# Designing a minibinder for a pyridoxamine 5'-phosphate oxidase family protein

This site mixes greasy and aromatic side chains with polar and charged ones. A binder must cover the former without stranding the latter away from water or a partner. The target is a pyridoxamine 5'-phosphate oxidase family protein from Actinophytocola sp., and the binder has 73 residues.

Target sequence: MTSDEVAAFLAEGKTANLATIGPNGRPHLTALWYVPNGEVIETWTFAKSQKAANLQRLPQATILVETGDSYEKLRGVSMECDVELVTDVERITAIGQQLMHRYNDNPEIATSASQFVRLQAPKRVGLICRPTKIVSWDHSKLAGTY

Starting binder: SLEARIRSMIRNLDQVAGLPPELKRRLEAALGSNPSSRELLDIMSFVRNLYIFATEQFNESEEDGGFDDDDDQ

All structures and changes in binding here are computed, and none is measured. Every swap is in the binder, and each candidate is compared with the parent sequence, the best design so far.

## Glu22Ala and Asp71Glu

Q: Is binding preserved with Glu22Ala and Asp71Glu?

A: Yes, predicted binding is essentially preserved. Glu22, in the binder's second helix, only grazes the target's Gln115, so alanine gives up little. Tail position 71 finds no lasting partner with either acid. The parent stays.

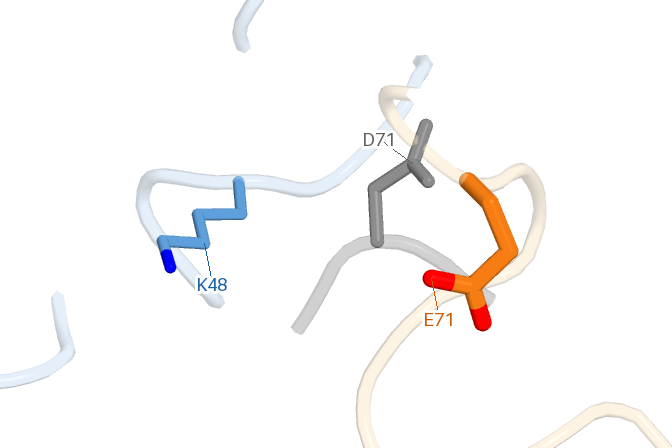
Asp71Glu near the target's Lys48, with the old side chain gray, the new one orange and target residues blue. Only one of the repeated predictions is pictured each time, with dashes for its possible hydrogen bonds; only those that persist from model to model count as bonds in the text.

## Ile52Met and Ala54Phe

Q: Do Ile52Met and Ala54Phe leave binding intact?

A: No, they severely impair predicted binding and are dropped. In the parent's third helix, Ile52 rests on the target's Trp33, while Ala54 meets its Phe116 and makes a backbone hydrogen bond to its Arg124. The candidate has no reliable pose. Phenylalanine may be too bulky here, though methionine could share the blame.

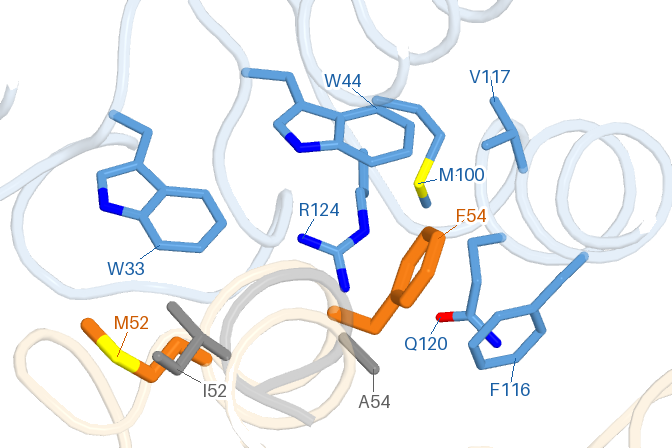
Ala54Phe and Ile52Met with the target's Trp33, Phe116 and Arg124.

## Phe67Leu and Gln73Ile

Q: Do Phe67Leu and Gln73Ile make the binder stick better?

A: No, predicted binding stays roughly where it was. Neither tail position holds the target before or after, and the binder's Arg26 leaves the target's Ser112 at no evident cost. Neither swap is kept.

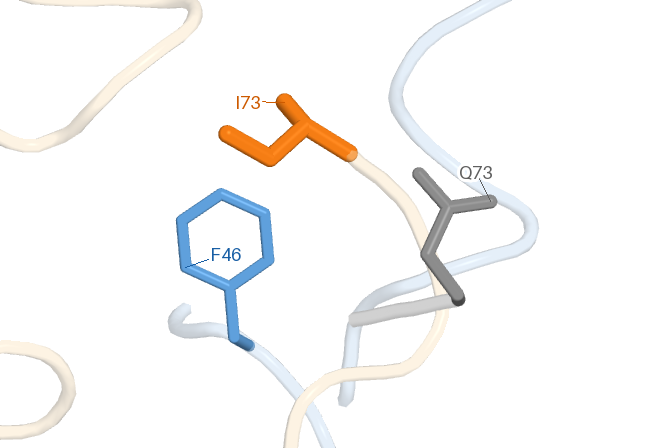
Gln73Ile near the target's Phe46, with the old binder laid onto the new pose.

## Phe46Tyr and Asp72Leu

Q: What happens to binding with Phe46Tyr and Asp72Leu?

A: Predicted binding improves greatly, and this becomes the parent sequence. Tyr46, in the third helix, keeps phenylalanine's packing on the target's Asn104 and Ile109, reaches Asn106, and hydrogen-bonds to Asn104 through its own backbone. Leu72 lies against the target's Lys48 and Ser49, where aspartate had no hold.

The binder's Arg26 trades the target's Ser112 for Ile109 and a hydrogen bond to the Glu108 backbone. The binder's Asn49 loses its bond to the target's Tyr103 backbone but meets Asn104. A closer fit along this polar loop may explain the gain, although neither swap is isolated.

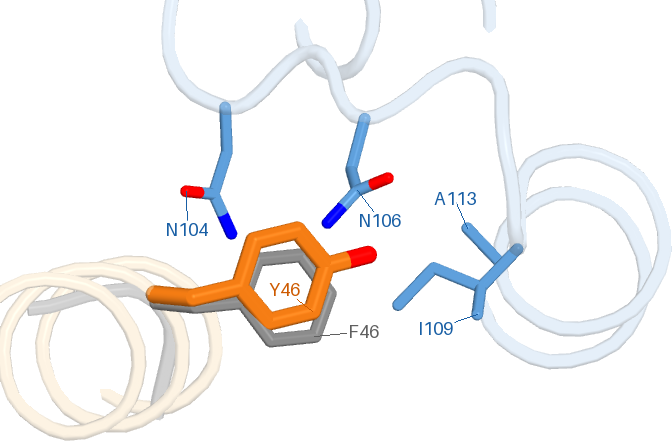
Phe46Tyr with the target's Asn104, Asn106 and Ile109.

## Tyr46Glu, Thr55Leu and Gln73Val

Q: True or false: Tyr46Glu, Thr55Leu and Gln73Val cost the binder some binding.

A: True, the predicted loss is large, and the parent stays. No dependable pose emerges. Glutamate replaces the ring lying against the target's Asn104, Asn106 and Ile109, and might be repelled by nearby Asp105 and Glu108. The binder's Thr55 only brushes the target's Phe46 and Arg124, and Gln73 is free, but their swaps could contribute.

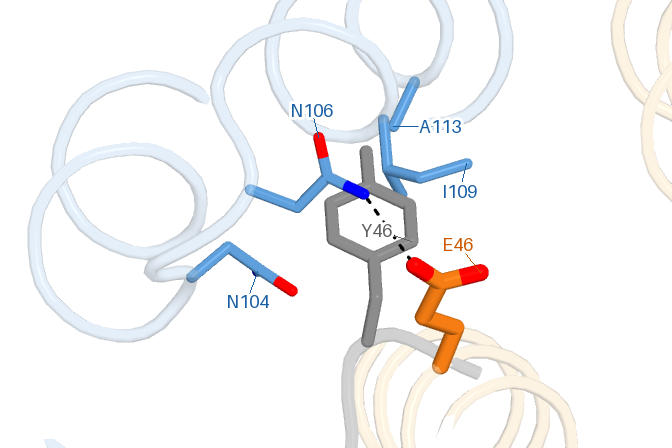
Tyr46Glu with the target's Asn104, Asn106 and Ile109.

## Pro20Ile, Glu56Lys and Phe67Leu

Q: Suppose Pro20Ile, Glu56Lys and Phe67Leu are introduced. What happens to binding?

A: Predicted binding decreases sharply, leaving no convincing pose, so all are discarded. In the parent, Pro20 covers the target's Gln115, Phe116 and Leu119, and Phe67 now touches the target's Phe46. Glu56, just past the third helix, forms salt bridges with the target's Lys51 and Arg124 and hydrogen bonds to its Thr45 and Phe46 backbone. Reversing that charge is the likeliest culprit.

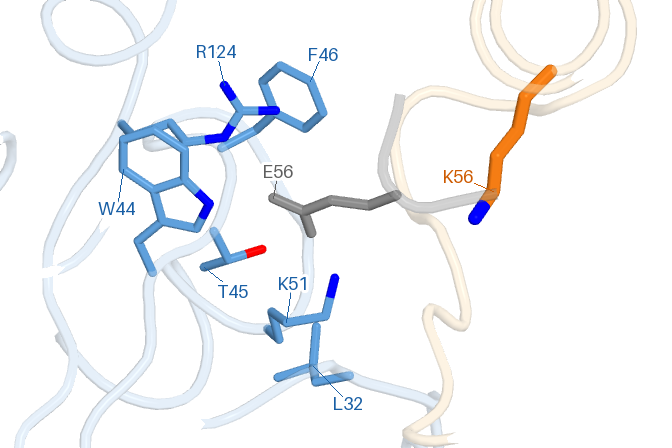
Glu56Lys with the target's Thr45, Lys51 and Arg124, with the candidate laid onto the parent's pose.

## Ser45Lys, Tyr46Ser and Asn49Ala

Q: Is binding preserved with Ser45Lys, Tyr46Ser and Asn49Ala?

A: It is predicted to be preserved and improved, and these third-helix swaps join the parent sequence. Ser45 hardly reaches the target's Asn104, whereas Lys45 forms a salt bridge with its Asp105. Ser46 gives up the ring's packing but keeps the backbone bond to Asn104 and adds a side-chain one. Ala49 stays against Asn104 while releasing the target's Trp33.

The binder's Glu22, Leu23 and Arg26 gain packing on the target's Ser112, Ala113 and Glu108, respectively. Arg26 loses its bond to the Glu108 backbone, and the binder's Phe67 leaves the target's Phe46. Polar pairing seems to suit this loop, though the credit cannot be divided.

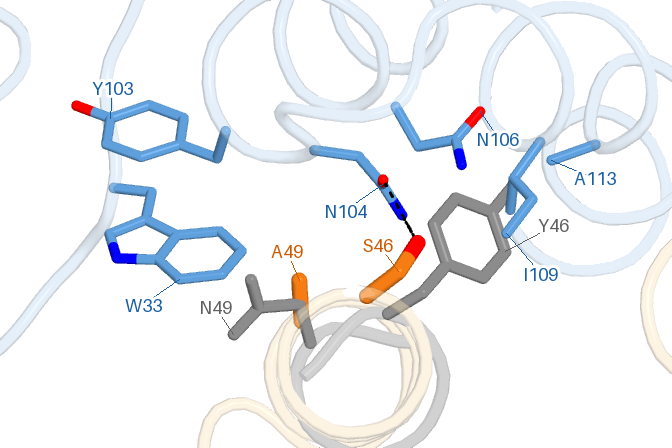
Tyr46Ser and Asn49Ala with the target's Trp33, Asn104 and Ile109.

## Met44Lys and Asp70Glu

Q: Do Met44Lys and Asp70Glu leave binding intact?

A: Yes, predicted binding is essentially untouched. Neither position 44 in the third helix nor position 70 in the tail engages the target steadily, before or after. The parent stays.

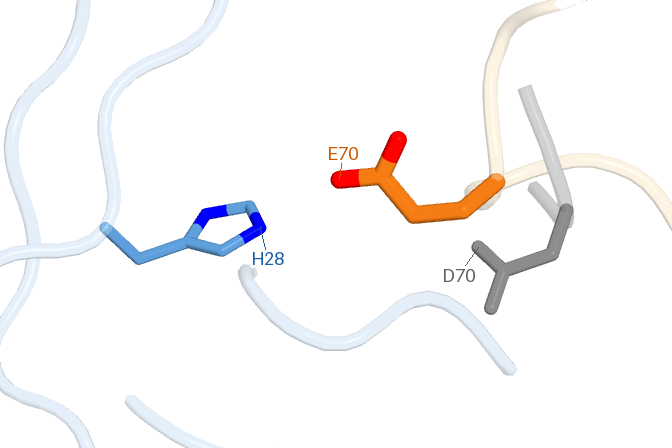
Asp70Glu near the target's His28.

## Glu22Tyr and Phe53Tyr

Q: Do Glu22Tyr and Phe53Tyr make the binder stick better?

A: No, predicted binding is worse, and both are dropped. Position 22 meets the target's Ser112 either way. The binder's Phe53 fills a pocket of the target's Trp44, Gly96, Leu99, Met100, Phe116 and Val117. Tyrosine keeps those contacts and hydrogen-bonds to the Gly96 backbone, while the binder's Arg26 loses the target's Ile109. Burying a hydroxyl may cost more than the bond repays, but Tyr22 could also be responsible.

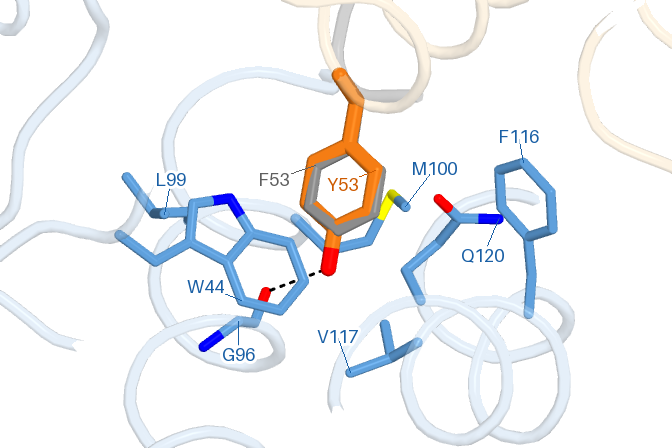
Phe53Tyr among the target's Trp44, Gly96, Met100 and Phe116.

## Leu27His, Ala49Val and Gln73Phe

Q: What happens to binding with Leu27His, Ala49Val and Gln73Phe?

A: Predicted binding deteriorates greatly, so the parent stays. Histidine loses Leu27's hydrophobic contact with the target's Ile109. Val49 adds the target's Trp33 to its Asn104 contact, but the binder's Ser46 loses its bonds to Asn104, and Arg26 leaves the target's Glu108. Branched valine may crowd the loop away, compounding the loss of leucine. Position 73 remains free.

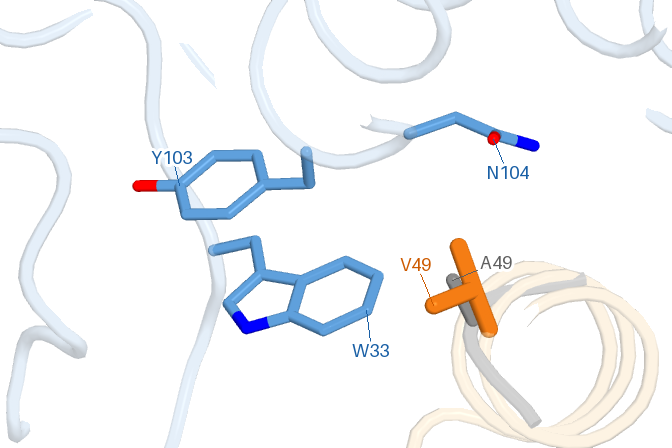
Ala49Val with the target's Trp33, Tyr103 and Asn104.

## Glu62Asp and Asp70Glu

Q: True or false: Glu62Asp and Asp70Glu cost the binder some binding.

A: False; predicted binding is retained. Tail position 62 stays unengaged. The longer Glu70 now touches and hydrogen-bonds to the target's His28, without evident benefit. Neither swap is kept.

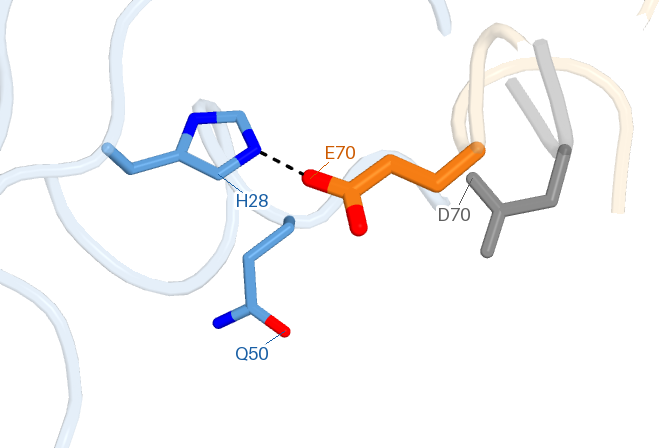
Asp70Glu with the target's His28 and Gln50.

## Ile43Leu and Asp70Glu

Q: Suppose Ile43Leu and Asp70Glu are introduced. What happens to binding?

A: Predicted binding stays put, as does the parent. Leu43 skims the target's Ile109, which isoleucine does not hold, while the binder's Arg26 loses its packing on the target's Glu108 and Ile109. Glu70 has no partner here.

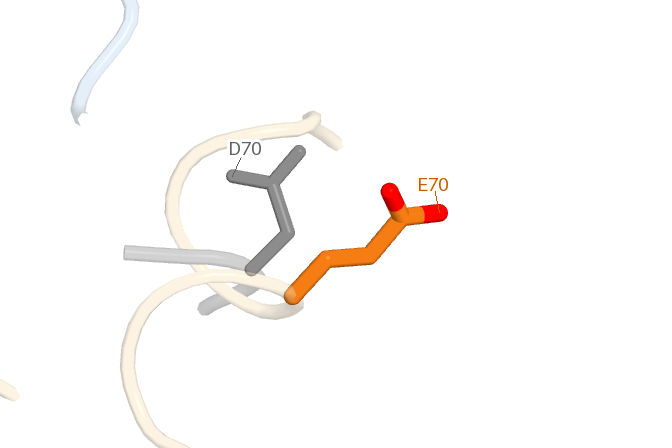
Asp70Glu, with no target residue close enough to draw.

## Ala17Glu, Pro20Ser and Phe53Leu

Q: Is binding preserved with Ala17Glu, Pro20Ser and Phe53Leu?

A: No, predicted binding is greatly reduced, and all are dropped. The parent's Ala17, Pro20 and Phe53 all lean on the target's Phe116, while the candidate cannot be placed reliably. Polar groups beside that ring and a smaller pocket residue plausibly undermine the same hydrophobic patch.

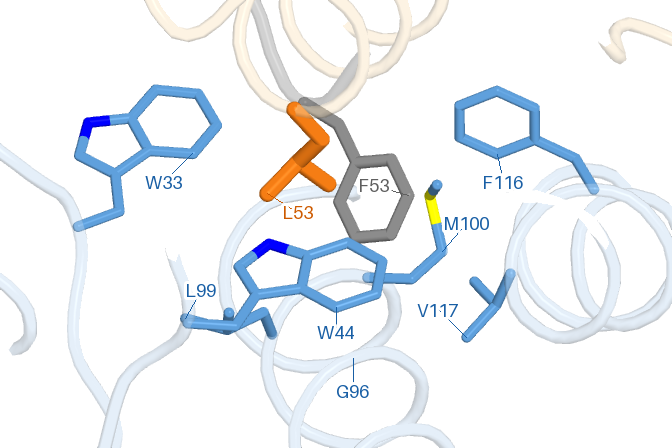
Phe53Leu among the target's Trp44, Leu99, Met100 and Phe116.

## Met44Lys, Asn59Ala and Asp70Glu

Q: Do Met44Lys, Asn59Ala and Asp70Glu leave binding intact?

A: Yes, predicted binding is essentially unchanged, and the parent stays. Positions 44 and 59 remain unengaged. Glu70 now lies against the target's Phe46, and its shifting partners suggest a mobile tail.

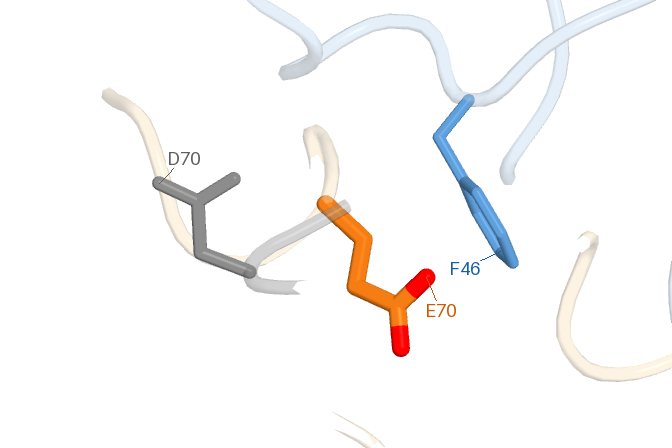
Asp70Glu beside the target's Phe46.

## Arg25Asn, Ser33Ala and Leu72Asp

Q: Do Arg25Asn, Ser33Ala and Leu72Asp make the binder stick better?

A: No, predicted binding stays about the same, so none is kept. Positions 25 and 33 have no steady partner either way. Leu72 rests on the target's Phe46 in this parent, whereas aspartate only grazes its Lys48, so that packing seems dispensable.

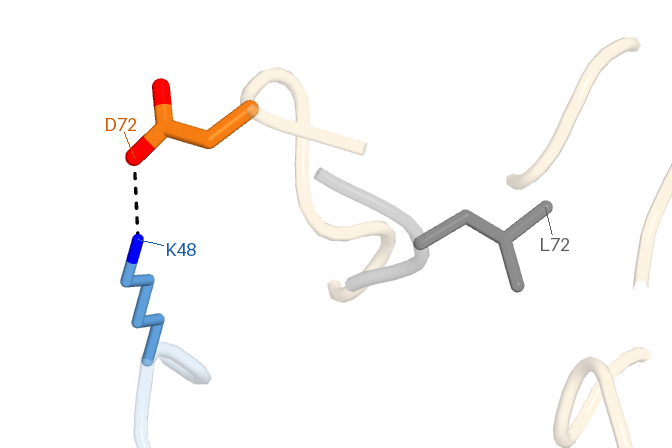
Leu72Asp near the target's Lys48, with the old binder laid onto the new pose.

## Glu60Pro and Leu72Asp

Q: What happens to binding with Glu60Pro and Leu72Asp?

A: Predicted binding stays level, and the parent stands. Loop position 60 remains free, and Asp72 again gives up the target's Phe46. This suggests that the earlier gain owed more to Tyr46 than to Leu72, though the background has since changed.

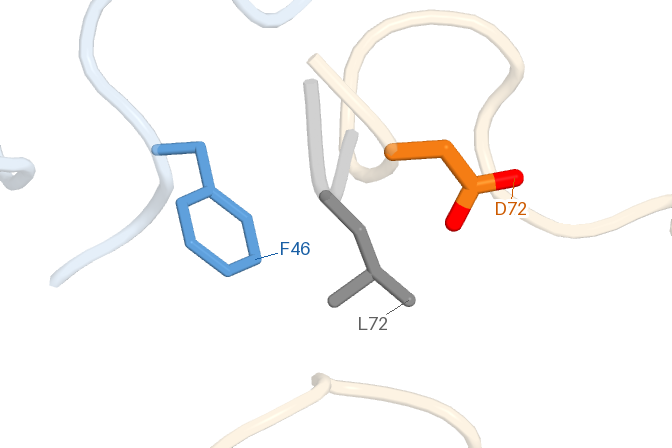
Leu72Asp near the target's Phe46.

## Glu22Asp, Phe53Leu and Phe58Gln

Q: True or false: Glu22Asp, Phe53Leu and Phe58Gln cost the binder some binding.

A: True, much predicted binding is lost, along with any trustworthy pose, and the parent stays. Its Phe53 fills the pocket, and its Phe58 covers the target's Ala31, Leu32 and Trp33. Removing both rings likely matters more than shortening Glu22 beside the target's Ser112.

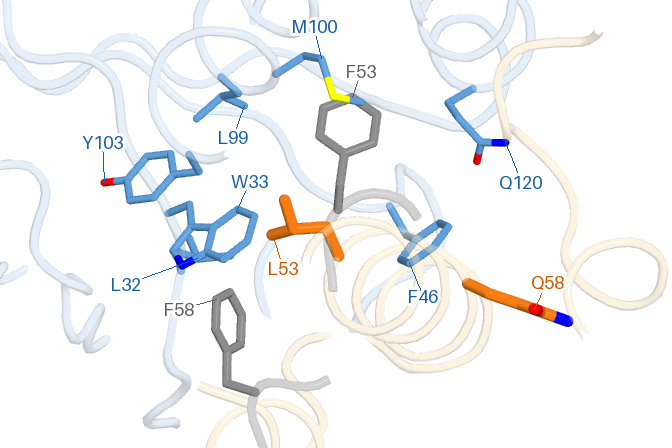
Phe53Leu and Phe58Gln with the target's Leu32, Trp33 and Met100, with the candidate laid onto the parent's pose.

## Glu22Gly, Leu27Phe and Glu56Arg

Q: Suppose Glu22Gly, Leu27Phe and Glu56Arg are introduced. What happens to binding?

A: Predicted binding decreases steeply, no pose is credible, and all are dropped. Arginine replaces the acid paired with the target's Lys51 and Arg124, probably turning attraction into repulsion. Glycine may also loosen the second helix beside the target's Ser112, and phenylalanine may crowd its Ile109.

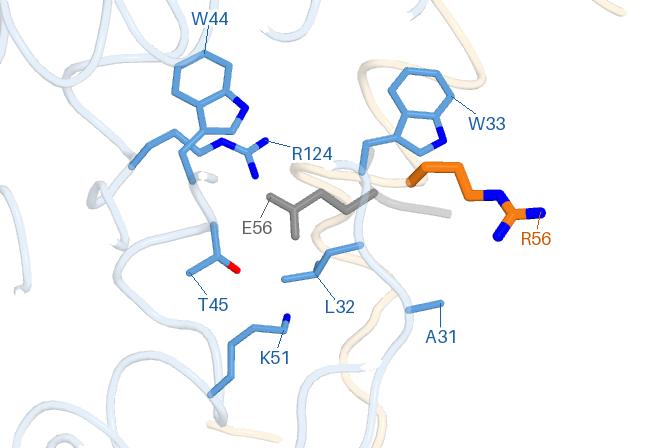
Glu56Arg with the target's Thr45, Lys51 and Arg124.

## What this target wants

The best design carries Ser45Lys, Phe46Ser, Asn49Ala and Asp72Leu. It has a confidently modelled interface and is predicted to bind far better than the start.

Final binder: SLEARIRSMIRNLDQVAGLPPELKRRLEAALGSNPSSRELLDIMKSVRALYIFATEQFNESEEDGGFDDDDLQ

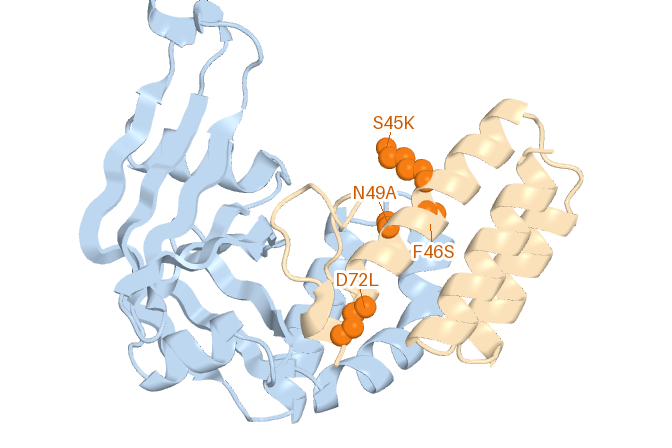
The final complex, with the target pale blue, the binder pale orange and the changed side chains as orange spheres.

Most positions change only in company, so individual preferences are inferences. The predictions favor a hydrophobic core on the binder: Phe53 in the pocket, Ala17, Leu19, Pro20, Leu23, Leu50 and a small Ala54 around the target's Phe116, Ile52 and Phe58 on its Trp33, and Leu27 on its Ile109.

Around that core they favor matched polar groups: an acid at binder position 56 for the target's Lys51 and Arg124, lysine at 45 for its Asp105, and serine at 46 with alanine at 49 beside its Asn104. The tail beyond Phe58 seems to matter little.

They disfavor candidates with a positive charge at 56, an acid at 46, extra bulk at 54, valine at 49, polar groups at 17, 20 or 58, or replacements for Leu27 or Phe53.